# Mutating a minibinder against a deazaflavin-dependent oxidoreductase

The target was a nitroreductase family deazaflavin-dependent oxidoreductase.

Target sequence: MSDFNDWNSKIIDEFRAKGGKGLAQFGDALLLLHHTGARSGVERVSPLAYFDDGDRLVIVASKGGAPQNPDWFYNLKAHPDTKIEVGTETRAVRAAEIAGDDYEQTWARVTAAMPGFADYQTKTTRRIPLVALHGVE

Starting binder: QYEGYSPELLKEMREFEDFLAKSLLKYGMKDRKEAERIAEKLAEFSRDANFSVEAAKKFFVELLKNQ

Backbone model:
């Protein structure tokens, strides 16, 4: 295991082999986000924790409290129509940054369910973006 | 790698990397410098995926055991 790409592939393979549930046994629900490089156009698949907000899923651009937004945030801004893998299902989605009063209300729900994100916010001065993933038909 | 991190976050990430490097060596990796390099990348991956440190530790140990 000498290359990061080998590890990313291994994690994705584990996710798919276990129907998206292998990691959930350790406390975090994951999806696989498909996203396209904002400049490169390279397609990527990245595992990512999510919050189930009923009629949409929410992903948090916390990067563990780092001072920078994760690359997938900018990639989704550039290419918002994509797909995710949740459990054994692949869903077409449209990504949209959550803003305004919706942000405040959604942040409250996310941090109530997943307190670690409130902790991440204490570790950076940037306002951590929230991104909604809306199913499309 | 950790440019701009708060002192608390930096300490947490260093401890997490140390755990991962030790786990890599425990489960068969022979080269300490290689284990440290891989541990840094796994820690970065976990941060990007928004894994909690505790969940990531358990997940990676499980993967290493099943190699």
């Amino acid at each position: 295991m000498s290359d990061f790409n080998d590890w990313n592939s291994k994690i994705i393979d584990e996710f798919r082999a276990k129907g998206g549930k292998g990691l959930a046994q350790f406390g975090d629900a994951l999806l696989l986000l498909h996203h396209t490089g904002a400049r490169s156009g390279v397609e990527r698949v990245s595992p990512l924790a999510y919050f189930d907000d009923g009629d949409r899923l929410v992903i948090v651009a916390s990067k563990g409290g780092a001072p920078q937004n994760p690359d997938w945030f900018y990639n989704l801004k550039a290419h918002p129509d994509t797909k995710i893998e949740v459990g054994t299902e692949t869903r077409a989605v449209r990504a949209a940054e959550i803003a305004g009063d919706d942000y405040e209300q959604t942040w409250a729900r996310v941090t109530a369910a997943m307190p670690g994100f409130a902790d991440y916010q204490t570790k950076t001065t940037r306002r951590i973006p929230l991104v909604a993933l809306h199913g499309v038909e | 790698q950790y440019e701009g991190y708060s002192p608390e976050l930096l300490k947490e990430m260093r401890e997490f990397e140390d755990f991962l490097a030790k786990s890599l060596l425990k489960y068969g990796m022979k080269d300490r410098k290689e284990a440290e390099r891989i541990a840094e990348k796994l820690a970065e991956f976990s941060r990007d995926a928004n894994f909690s440190v505790e969940a990531a530790k358990k997940f990676f140990v499980e993967l290493l055991k099943n190699q």

All structures and effects on binding described here were predicted by computation, not measured.

## F45I

The mutation F45I, in the binder's second helix, made the modelled interaction stronger. Phenylalanine had rested against the target's Phe4, Ile11 and Pro47. Isoleucine met Trp7 and Asn8 instead, while binder Ala49 picked up target Pro47. The smaller hydrophobic side chain may have fitted more easily against the target helix, and it was carried forward.

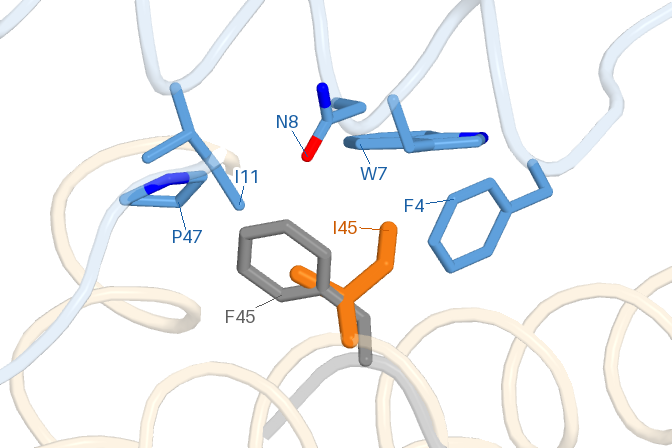
F45I, with the old side chain in gray, the new one in orange, and target Phe4, Trp7, Asn8, Ile11 and Pro47 in blue. The close-ups each come from a single predicted structure, whose polar contacts are dashed; the discussion ignores those that don't recur across predictions.

## F59L

In the third helix, F59L left predicted binding about level with the best design so far. Leucine retained phenylalanine's contacts with target Ile11 and Leu23 but gave up Glu14 and Phe26. That hydrophobic packing apparently sufficed, but the mutation was not kept.

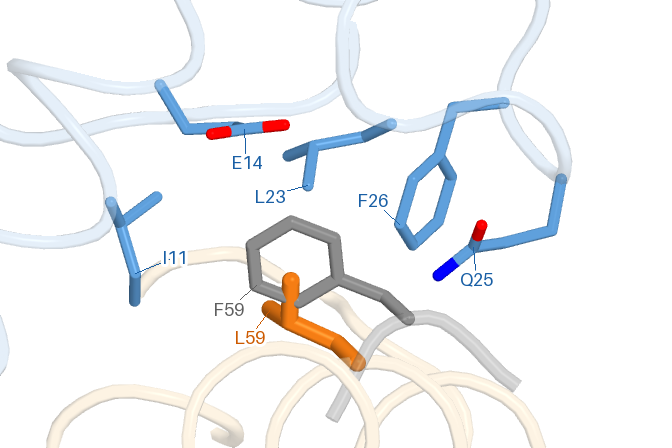
F59L among target Ile11, Glu14, Leu23, Gln25 and Phe26.

## F59H

At the same position, F59H had a negative predicted effect. Histidine formed hydrogen bonds with target Trp7 and Glu14 but left Leu23. The binder shifted, losing the backbone hydrogen bond between its Ala49 and the target's Ala49. Since leucine was tolerated, this patch probably preferred a nonpolar partner.

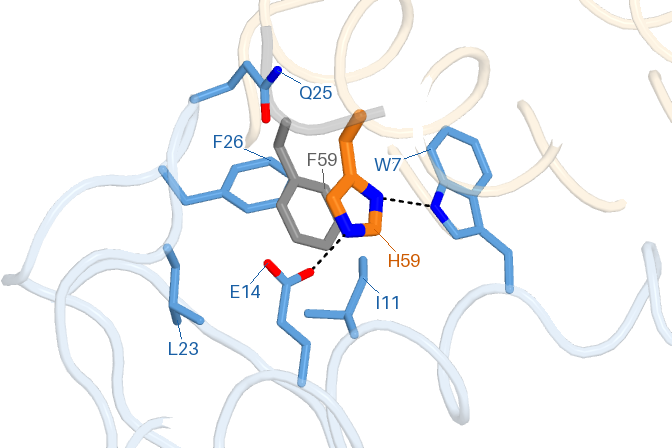
F59H with target Trp7, Ile11, Glu14, Leu23 and Phe26.

## D48V and A49E

Pairing D48V with A49E, at the end of the second helix, made the modelled interaction much weaker. Binder Asp48 had grazed target Leu48, Lys63 and Trp72, while binder Ala49 had touched Pro47 and bonded to the target backbone. The mutant could not be placed reliably, leaving no new contacts to explain the loss.

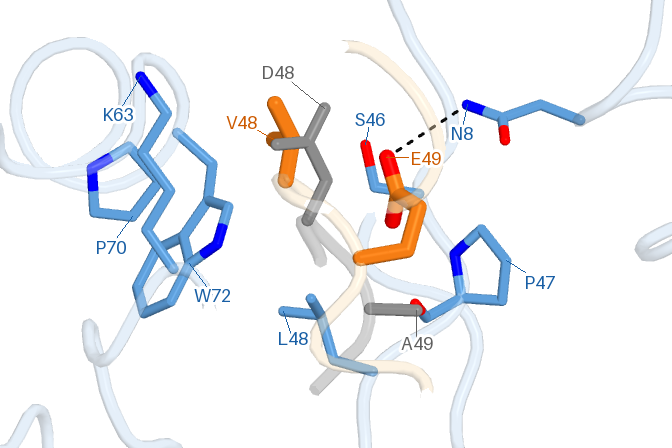
D48V and A49E near target Pro47, Leu48, Lys63 and Trp72.

## I38F

Predicted binding weakened with I38F, in the second helix. Isoleucine had leaned on target Trp7, whereas phenylalanine lay against Ser2 and Phe4. Farther away, binder Ser52 lost a hydrogen bond to target Asp28, suggesting that the bulkier ring disturbed the fit beyond its own site.

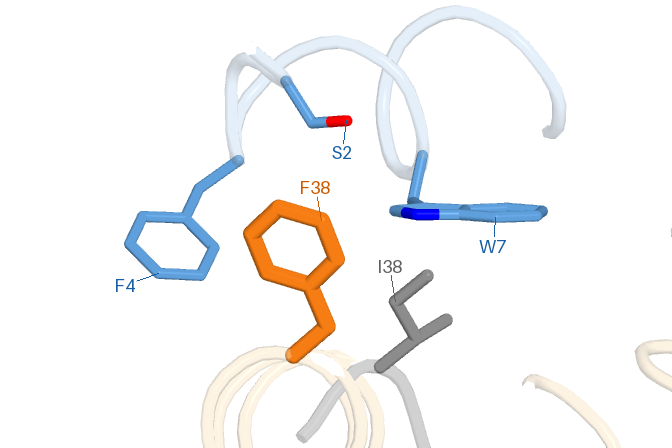
I38F beside target Ser2, Phe4 and Trp7.

## K58G

The predicted effect of K58G, in the third helix, was neutral. Lysine had lain against target Phe26, which glycine hardly reached, so that contact seemed dispensable. The best design so far kept its lysine.

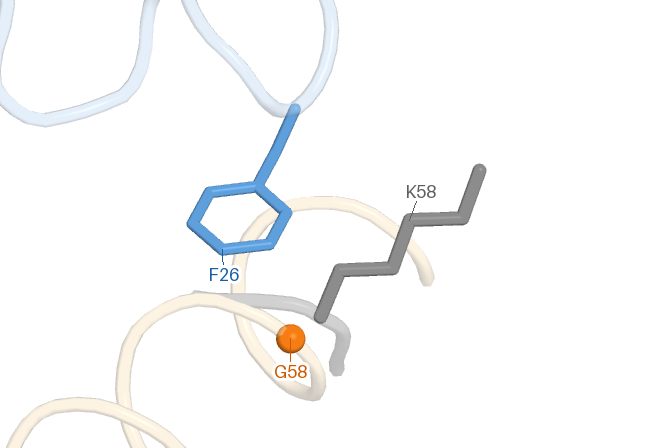
K58G next to target Phe26.

## L24V and E34W

Together, L24V in the first helix and E34W in the second had a strongly negative predicted effect. Binder Leu24 had packed against target Trp7, and binder Glu34 had only brushed Ser2. With no dependable binding arrangement for the mutant, the cause remained unclear.

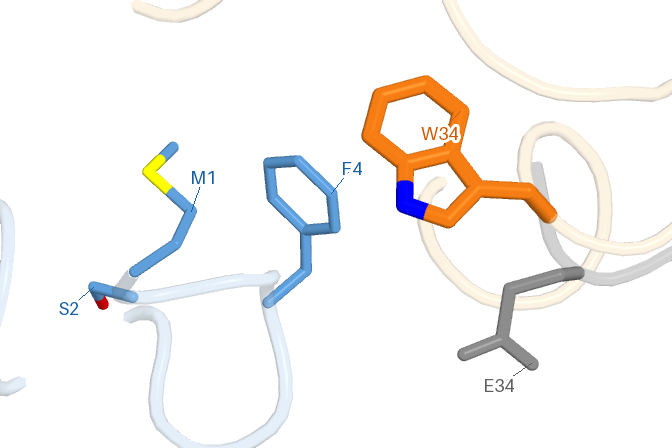
E34W, one of the paired mutations, near target Met1, Ser2 and Phe4.

## R47Y

With R47Y, in the second helix, the modelled interaction became much stronger. Arginine had sat against target Lys63, pairing two positively charged residues. Tyrosine kept that contact and added Gly64, plausibly because a neutral ring could cover this loop without repulsion. Binder Tyr5 also gained a hydrogen bond to target Gln68, and binder Ser6 reached Lys123. This mutant, carrying F45I and R47Y, became the best design so far.

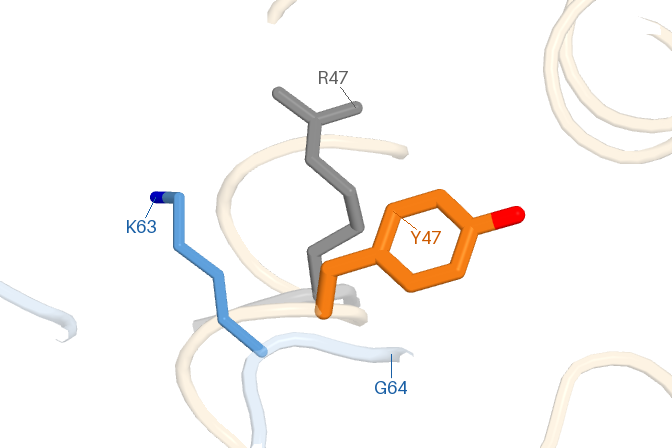
R47Y beside target Lys63 and Gly64.

## N50T and F60Y

The combination of N50T and F60Y sharply weakened the modelled interaction. From the loop between the binder's last two helices, Asn50 had hydrogen-bonded to target Ser62 and the backbone of Val60. Threonine kept only the packing against Phe117. In the third helix, Tyr60 touched target Ile11 as phenylalanine had. The missing hydrogen bonds were the likelier cause, though neither mutation was tested alone.

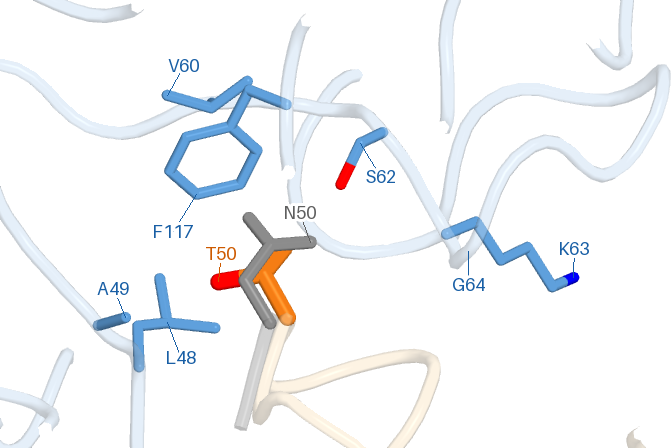
N50T with target residues including Val60, Ser62 and Phe117.

## S6Q and E34R

Predicted binding fell steeply with S6Q and E34R. In the binder's opening loop, Gln6 kept serine's contact with target Lys123 and added a hydrogen bond to its backbone. Binder Arg34 formed a salt bridge with target Asp3, where glutamate had skimmed Ser2. These gains did not explain the result, but binder Tyr5 lost packing against target Gln68, and Leu9 against Gly64 and Ala66, which may have mattered more.

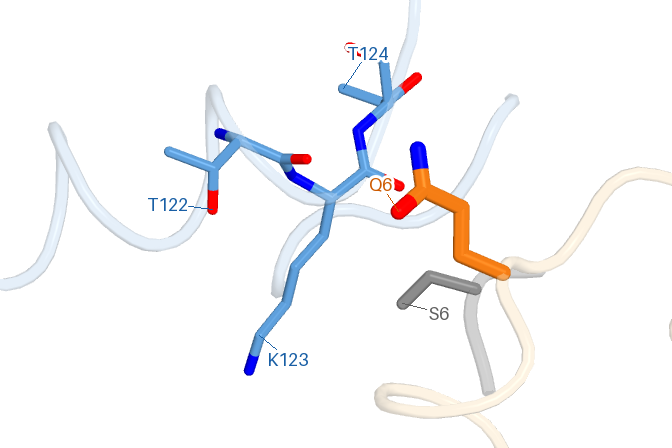
S6Q alongside target Thr122, Lys123 and Thr124.

## E44Y and E62M

The mutant carrying E44Y and E62M had a far weaker modelled interaction. In the second helix, Glu44 had been just within reach of target Lys63, and tyrosine found no lasting partner. In the third, Met62 kept glutamate's contact with target Phe26 and added Glu14. Binder Asp48 lost its salt bridge to Lys63, so poorer charge pairing around that lysine may have contributed.

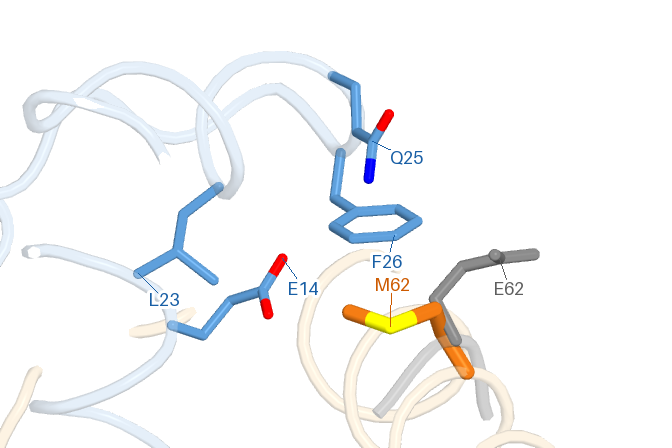
E62M near target Glu14, Leu23, Gln25 and Phe26.

## E34W

On its own, E34W had a negative predicted effect. Tryptophan traded a faint contact with target Ser2 for packing against Met1, while binder Lys58 and Glu62 both left target Phe26. A probably flexible chain end may have offered the large ring little support. This mutation could thus have contributed to the earlier loss alongside L24V.

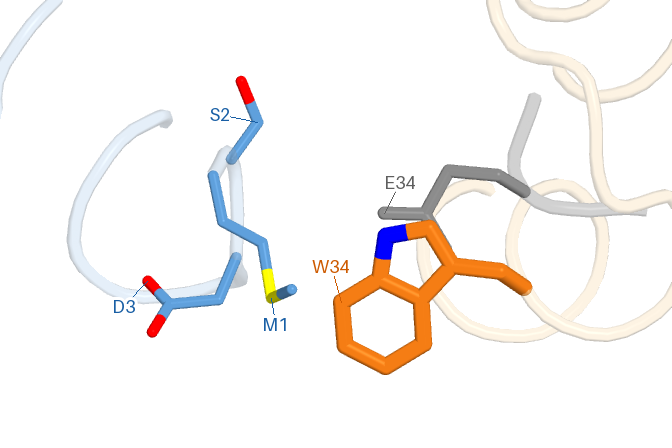
E34W by target Met1, Ser2 and Asp3.

## L24N and F60N

Introducing two asparagines, L24N and F60N, weakened the modelled interaction. Binder position 24 lost target Trp7, and position 60 moved from Ile11 to Trp7. The binder settled differently, with its Ile38, Lys41 and Ile45 each losing a contact along the same target helix. Small polar groups probably suited this hydrophobic face poorly.

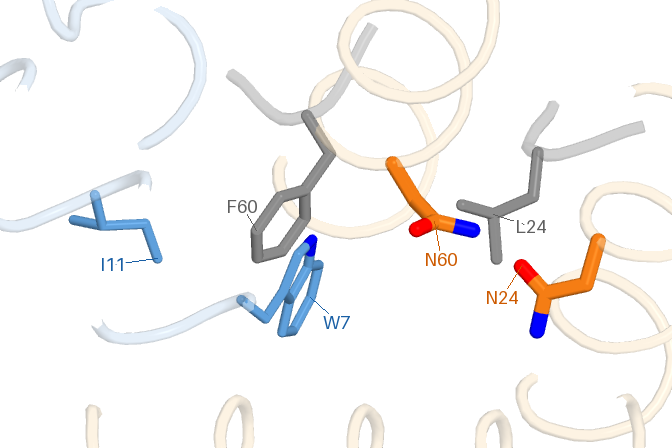
L24N and F60N with target Trp7 and Ile11.

## A49Q

The predicted effect of A49Q was strongly negative. Glutamine kept alanine's contact with target Pro47, reached Leu48 and hydrogen-bonded to Asn8, but the backbone bond to target Ala49 disappeared. A small side chain may be what let the two backbones meet, which would also fit the result for the mutant containing A49E.

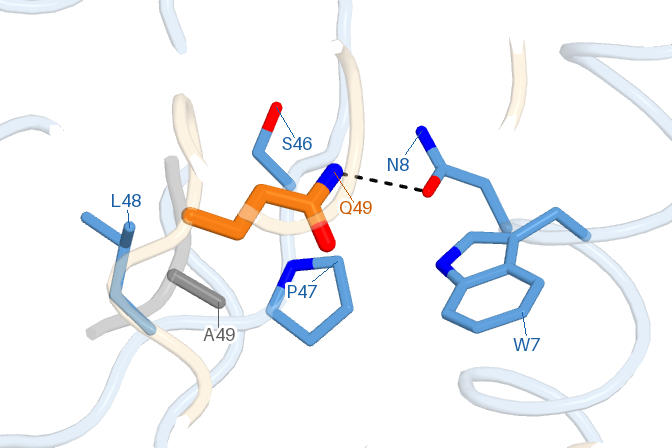
A49Q among target Trp7, Asn8, Ser46, Pro47 and Leu48.

## L42D and E62P

Combining L42D with E62P left the modelled interaction much weaker. Binder Leu42 had contacted target Trp7, and binder Glu62 had contacted Phe26. No trustworthy complex emerged for the mutant. A charge beside tryptophan and a proline in the third helix were both plausible liabilities, but their effects could not be separated.

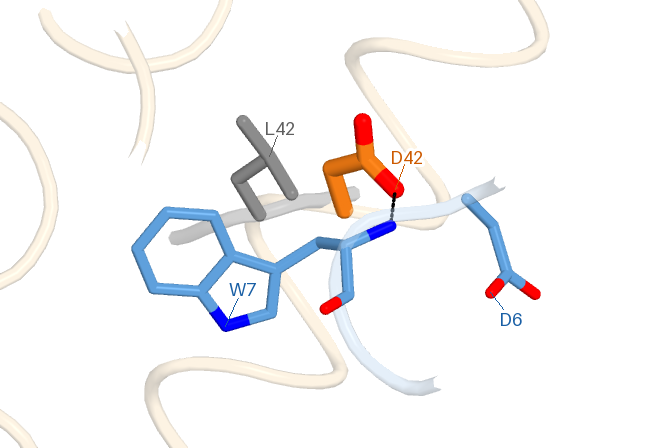
L42D near target Asp6 and Trp7.

## I45Y and L63R

The pair I45Y and L63R had a positive predicted effect, and both were kept. In the best design so far, Ile45 had touched target Phe4, Asn8 and Ile11. Tyrosine retained these, added Pro47 and hydrogen-bonded to Asn8. In the third helix, Leu63 had scarcely met the target, whereas arginine lay against its Trp7 and formed a salt bridge with Glu14, despite the positive Lys18 nearby. Both new residues combined packing with a polar bond, so either could have driven the gain.

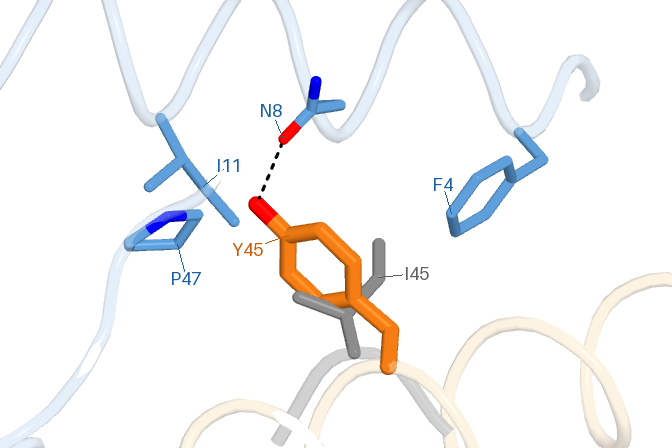
I45Y with target Phe4, Asn8, Ile11 and Pro47.

## What this target wants from a binder

The best design overall differed from the start by F45Y, R47Y and L63R. Its modelled interaction was much stronger, and its interface was confidently predicted.

Final binder: QYEGYSPELLKEMREFEDFLAKSLLKYGMKDRKEAERIAEKLAEYSYDANFSVEAAKKFFVERLKNQ

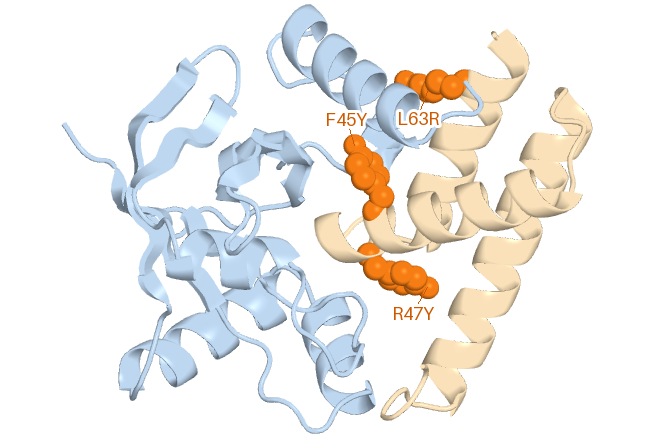
The final complex, with the target in pale blue, the binder in pale orange, and the side chains from F45Y, R47Y and L63R as orange spheres.

The predictions favored hydrophobic cover for target Phe4, Trp7, Ile11, Leu23 and Phe26, supplied by binder Leu42, Phe51, Phe59 and Phe60, with leucine also tolerated at 59. Beside that surface, they favored binder Tyr45 and Arg63 as a pair, bonding to target Asn8 and Glu14.

Around target Lys63, the preferred binder had a neutral aromatic ring at 47 and acidic residues at 44 and 48. It kept a small Ala49 for backbone pairing, Asn50 for hydrogen bonds to target Val60 and Ser62, and Tyr5 and Leu9 against the target loop from Gly64 to Gln68.

The predictions disfavored bulky rings at binder positions 34 and 38, longer side chains at 49, and mutants with polar replacements at 24, 42, 59 or 60, although several of these were tested only in pairs. New hydrogen bonds often failed to improve predicted binding when existing packing or backbone pairing was lost.